# A nanobody against a transglycosylase SLT domain

The starting design was a nanobody modelled against a transglycosylase SLT domain-containing protein from Candidatus Sungbacteria, or possibly one domain of it. All structures and mutational effects described here were computed, not measured.

Target sequence: MDVKEFAERTAREAGLRPDLIQNLIRCESEWKLDAKGDNGASYGILQFKAPTFALFSKKYGLEDLEIENPYHQIELASLMIRDGYIIHWKNCGKKLGLIK

Starting nanobody: EVQLVESGGGLVQPGGSLRLSCTASGMTGDLINMGWYRQAPGNQRELAATIDSDDDSAYADSVKGRFTISRDKNTVYLQMNSLKPEDTAVYYCHLLLEGEDDDFKEYWGQGTQVTVSS

Residues are numbered sequentially along each chain, without an antibody numbering scheme. The nanobody's Asn33 in CDR1, Tyr37 and Leu47 in the framework, and Thr50 and Ala58 in CDR2 covered a helical patch formed by target Ala50, Pro51, Ala54 and Leu55. Nearby, binder Ser57 hydrogen-bonded to target Lys58, and binder Lys64 paired with target Glu63. The acidic CDR3 loop lay against target Ala41, Lys49, His88 and Lys90.

Each design was made by mutating the reference, the best nanobody so far, and was compared with it.

## CDR3 and the patch around target Pro51

The first design carried L96T, replacing a CDR3 leucine that packed against target Lys49. The mutation was predicted to be beneficial, and this design became the reference. Thr96 made no persistent target contact, so the contacts do not explain the gain.

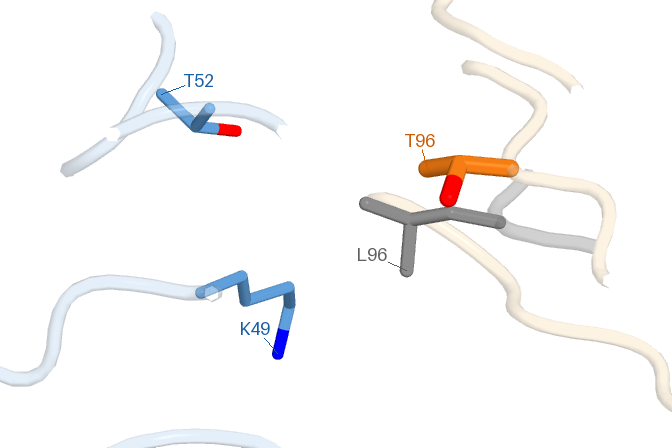
L96T beside target Lys49 and Thr52, with the old side chain in gray, the new one in orange and target residues in blue. Each close-up shows one of several predicted models, with close polar atoms joined by dashes; the description keeps to bonds found in a majority of the models.

In S57D/F104L, the residues replaced were the serine whose backbone hydrogen-bonded to target Lys58 and a CDR3 phenylalanine that now rested on target Ile87 and His88. Predicted affinity was far lower, and the nanobody could not be placed reliably. Leucine may cover less surface than the aromatic ring, but either mutation could have been responsible.

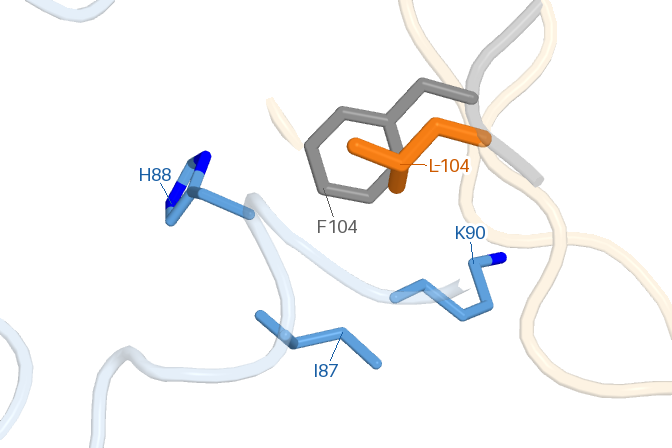
F104L with target Ile87, His88 and Lys90.

N33T altered a CDR1 residue that only grazed target Pro51, Thr52 and Leu55. It was predicted to be strongly deleterious, leaving no dependable binding geometry. Such light contacts hardly account for this, although a side chain branched close to the backbone might fit poorly there.

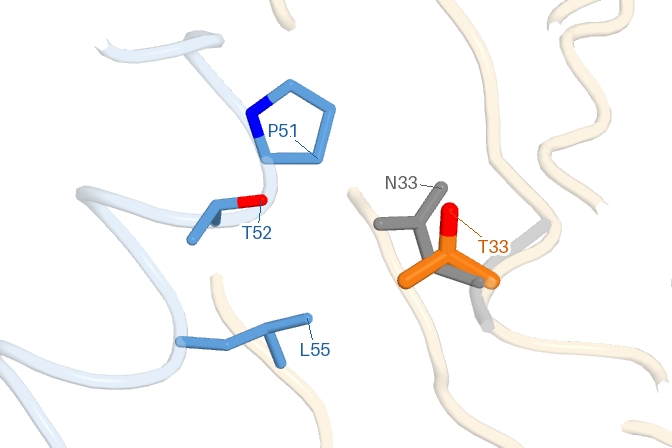
N33T superimposed on the reference pose, with target Pro51, Thr52 and Leu55.

T50V/A58L changed two CDR2 residues: Thr50 lay on target Pro51 and Leu55, and Ala58 on target Ala54 and Leu55. The pair was predicted to be highly deleterious, and no convincing complex emerged. Both replacements are hydrophobic, like the patch, but leucine may have crowded it or the threonine hydroxyl may have been needed.

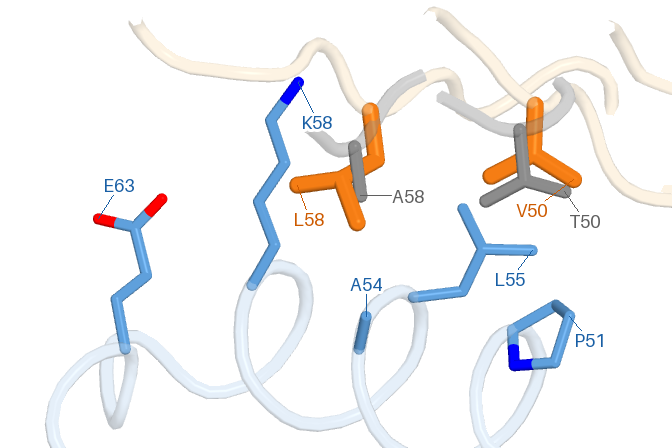
T50V/A58L with target Pro51, Ala54, Leu55, Lys58 and Glu63.

E98D shortened a CDR3 glutamate that, in the reference, only brushed target Ile87 and Lys90. Predicted affinity was higher, and the mutation was carried forward. Asp98 formed a salt bridge with target Lys90, probably because the shorter side chain held its carboxylate in a better position.

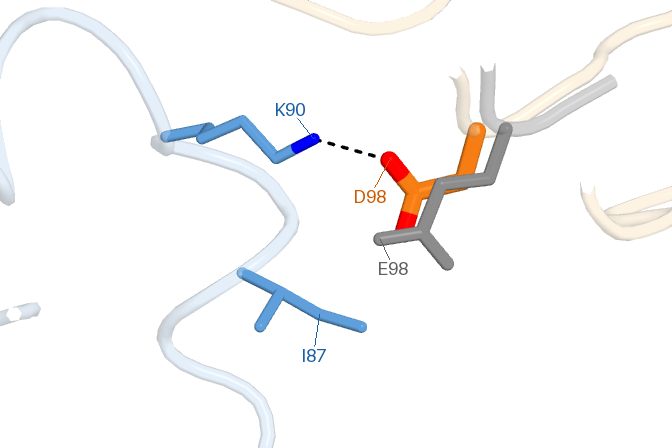
E98D with target Ile87 and Lys90.

T50D introduced a charge where the threonine packed on target Pro51 and Leu55. This design had much lower predicted affinity and no well-defined placement. Burying a carboxylate against nonpolar side chains costs hydration without supplying a charged partner, which plausibly explains the result.

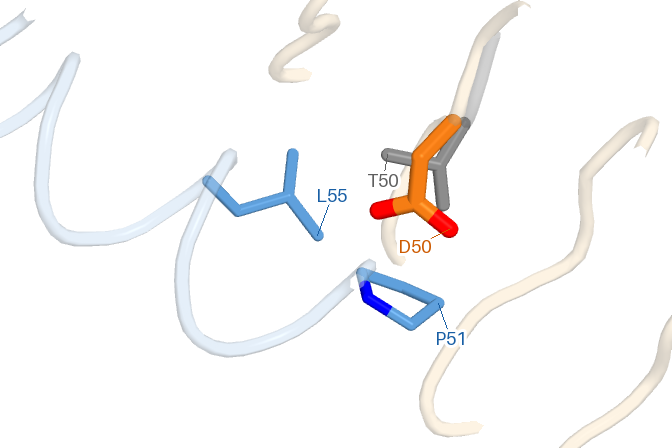
T50D superimposed on the reference pose, with target Pro51 and Leu55.

A58Y/E100D replaced the alanine facing target Ala54 and Leu55, along with a CDR3 glutamate in marginal contact with target Lys90 and Lys94. It was predicted to be strongly deleterious. The nanobody adopted a different pose, with Tyr58 against target Ile86 and Asp100 lacking a stable contact. Tyrosine may have been too large for the original site, though this design did not separate the two mutations.

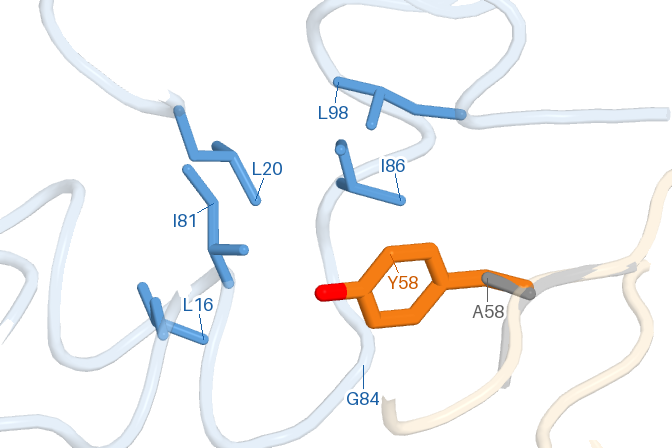
A58Y with the earlier binder superimposed on the new pose, near target Leu16, Leu20, Ile81, Gly84, Ile86 and Leu98.

## CDR2 and the acidic stretch of CDR3

S57N/D102E exchanged the serine bonded through its backbone to target Lys58 and an aspartate that lightly touched target Lys90 and Asn91. The combination was predicted to be beneficial and became the reference. Asn57 kept the backbone bond and added a side-chain hydrogen bond to target Lys58. Glu102 packed against target Asn91, and the backbone of binder Asp101 gained a hydrogen bond to target Lys90. Longer reach may have helped at either position.

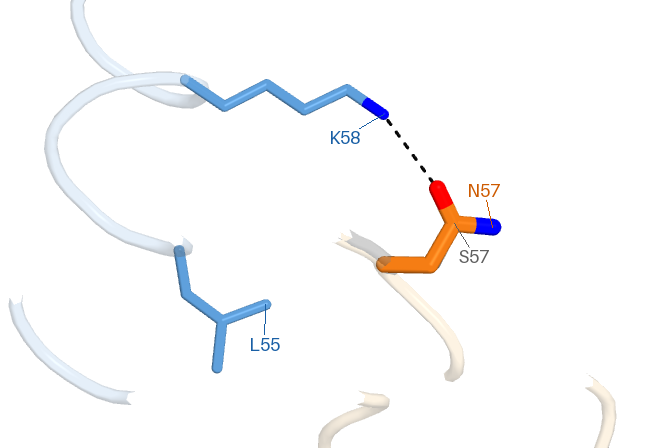
S57N with target Leu55 and Lys58.

D103L/F104S replaced an aspartate at the edge of target Lys90 and Asn91, and the phenylalanine on target Ile87 and His88. Predicted affinity fell sharply. Leu103 packed on target Asn91, but Ser104 scarcely reached target Ile87, and the bond from binder Asp101 to target Lys90 disappeared. Lost aromatic packing and a disturbed loop were both plausible causes.

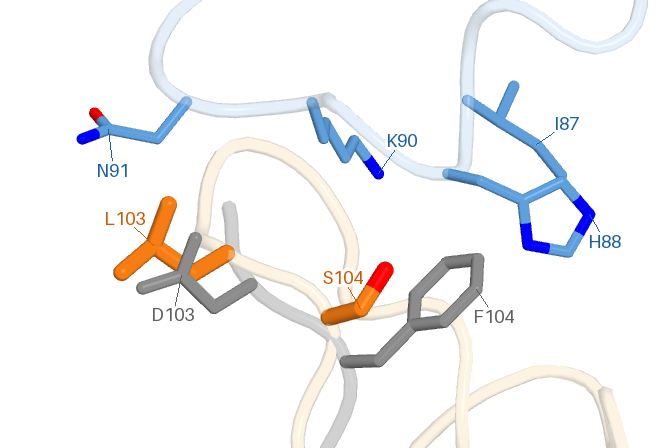
D103L/F104S with target Ile87, His88, Lys90 and Asn91.

D101S/E106R removed two CDR3 acids. Asp101 made the backbone bond to target Lys90, while Glu106 packed against target Lys49 and formed a salt bridge with it. The design was predicted to be severely deleterious, with no reliable docking arrangement. Arginine could have repelled target Lys49, although the serine may also have contributed.

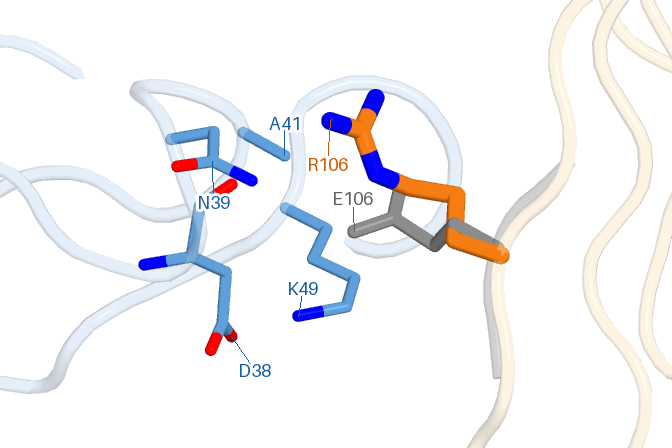
E106R superimposed on the reference pose, with target Asp38, Asn39, Ala41 and Lys49.

E100D was then tested alone, at a position with no lasting target contact in this reference. It was predicted to be neutral and was not retained. Asp100 likewise had no steady partner, though binder Asn33 now packed on target Pro51. This suggested that the tyrosine had been the main problem in A58Y/E100D, although the reference had since changed.

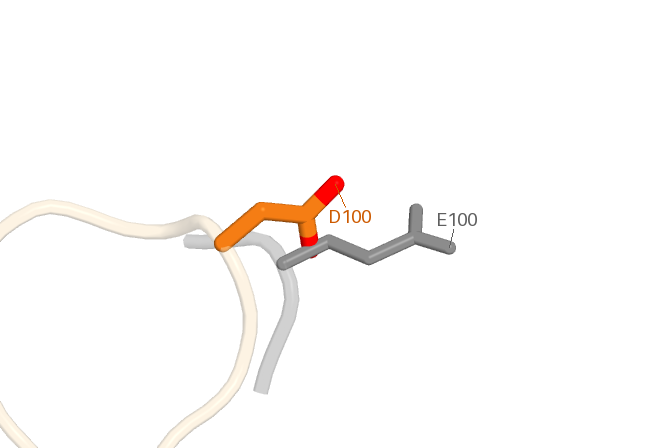
E100D, with no target residue close enough to be drawn.

## CDR3 position 106, facing target Lys49

E106S replaced the glutamate that lay against target Lys49 and paired with its charge. Predicted affinity was much lower. Ser106 hydrogen-bonded to target Asp38 through both backbone and side chain, but the salt bridge was gone, as were the bond from binder Asp101 to target Lys90 and the packing of binder Phe104 on target Ile87. In this loop, the new bonds apparently did not offset the losses.

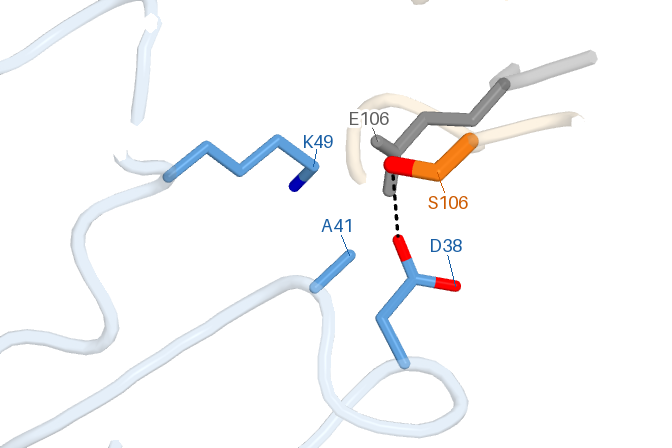
E106S with target Asp38, Ala41 and Lys49.

E100D/E106S combined the two preceding mutations, replacing the unengaged Glu100 and the salt-bridging Glu106. The pair was predicted to be beneficial, and it became the reference. Ser106 again bonded to target Asp38. Now, however, the backbone of Asp100 bonded to target Lys90, and that of binder Asp101 switched from target Lys90 to Lys94. Binder Thr96 packed on target Lys49, and binder Asn33 on target Pro51.

Neither mutation had helped alone, so their effects were not additive. Asp100 may have allowed a loop arrangement that made the serine's bonds worthwhile.

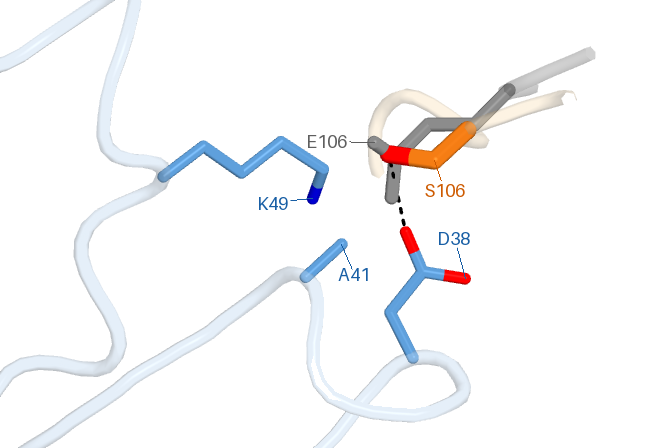
E106S in the E100D/E106S design, with target Asp38, Ala41 and Lys49.

## Contacts with target Lys58, Lys90 and Asn91

N57T/D98P replaced the asparagine hydrogen-bonded to target Lys58 and the aspartate paired with target Lys90. Predicted affinity dropped steeply. Thr57 retained only the backbone bond, and Pro98 had no stable contact. Backbone bonds from binder Asp101 to target Lys94 and from binder Asp103 to target Asn91 also vanished. Proline may have distorted CDR3, but both mutations removed polar contacts.

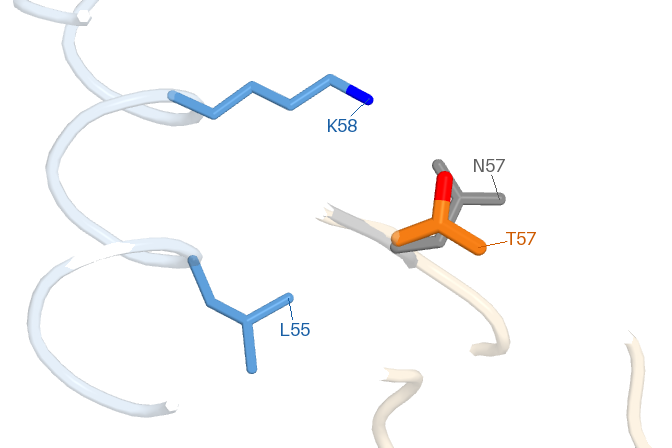
N57T with target Leu55 and Lys58.

E102P altered a residue whose backbone, in this reference, hydrogen-bonded to target Lys90. It was predicted to be strongly deleterious. Pro102 packed against target Asn91, but the original bond was lost, along with those from binder Asp100 and Asp103 to target Lys90 and from binder Asp101 to target Lys94. Proline lacks an amide hydrogen and restricts backbone rotation, so it probably disrupted the loop's whole bonding pattern.

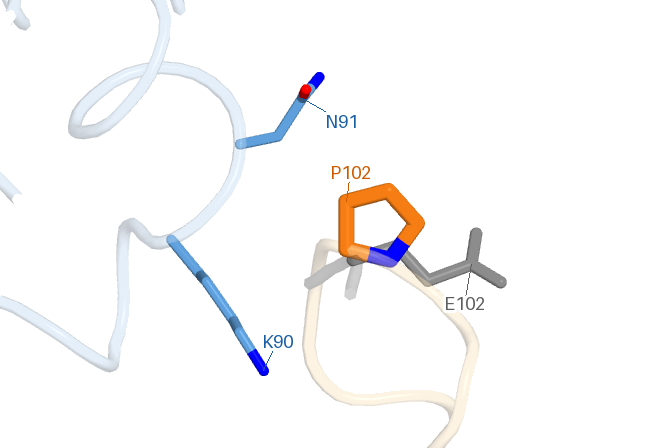
E102P with target Lys90 and Asn91.

D103S replaced an aspartate that hydrogen-bonded to the backbone of target Lys90 and Asn91 and packed on the latter, while lying near the like charge of target Glu28. Predicted affinity was far lower, and the complex could not be modelled with confidence. The aspartate's bonds probably outweighed any repulsion, and serine may have been too short to maintain them.

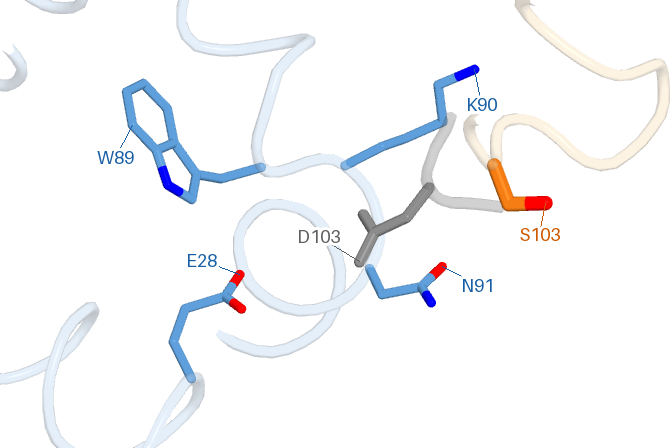
D103S superimposed on the reference pose, with target Glu28, Trp89, Lys90 and Asn91.

## The resulting interface

The best design overall carried S57N/L96T/E98D/E100D/D102E/E106S. Its interface was confidently modelled, and its predicted affinity was far higher than that of the starting nanobody.

Final nanobody: EVQLVESGGGLVQPGGSLRLSCTASGMTGDLINMGWYRQAPGNQRELAATIDSDDDNAYADSVKGRFTISRDKNTVYLQMNSLKPEDTAVYYCHLTLDGDDEDFKSYWGQGTQVTVSS

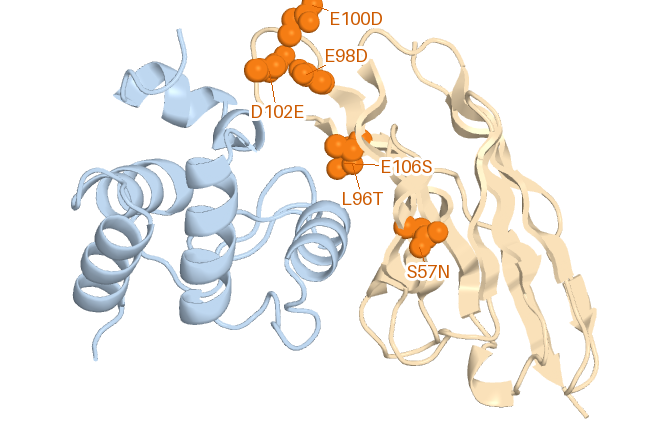
The final complex, with the target in pale blue, the nanobody in pale orange and the mutated side chains as orange spheres.

Against target Pro51, Ala54 and Leu55, the predictions favored compact, uncharged binder residues: Asn33, Thr50 and Ala58, flanked by Tyr37 and Leu47. They disfavored threonine at binder position 33, a charge at 50 and designs with bulk at 58. Binder Asn57 offered an amide to target Lys58, though it was never tested alone.

In CDR3, the predictions favored threonine over leucine at 96, aspartate at 98 to pair with target Lys90, and aspartate at 103 to bond to the target backbone. The aromatic Phe104 appeared worth keeping against target Ile87 and His88, although it was only replaced in double mutants. Binder position 106 was best filled by a serine bonding to target Asp38, but only alongside Asp100; otherwise, glutamate facing target Lys49 was preferred. Finally, the predictions favored an acidic, proline-free loop whose backbone at positions 100 to 103 could hydrogen-bond to target Lys90, Asn91 and Lys94.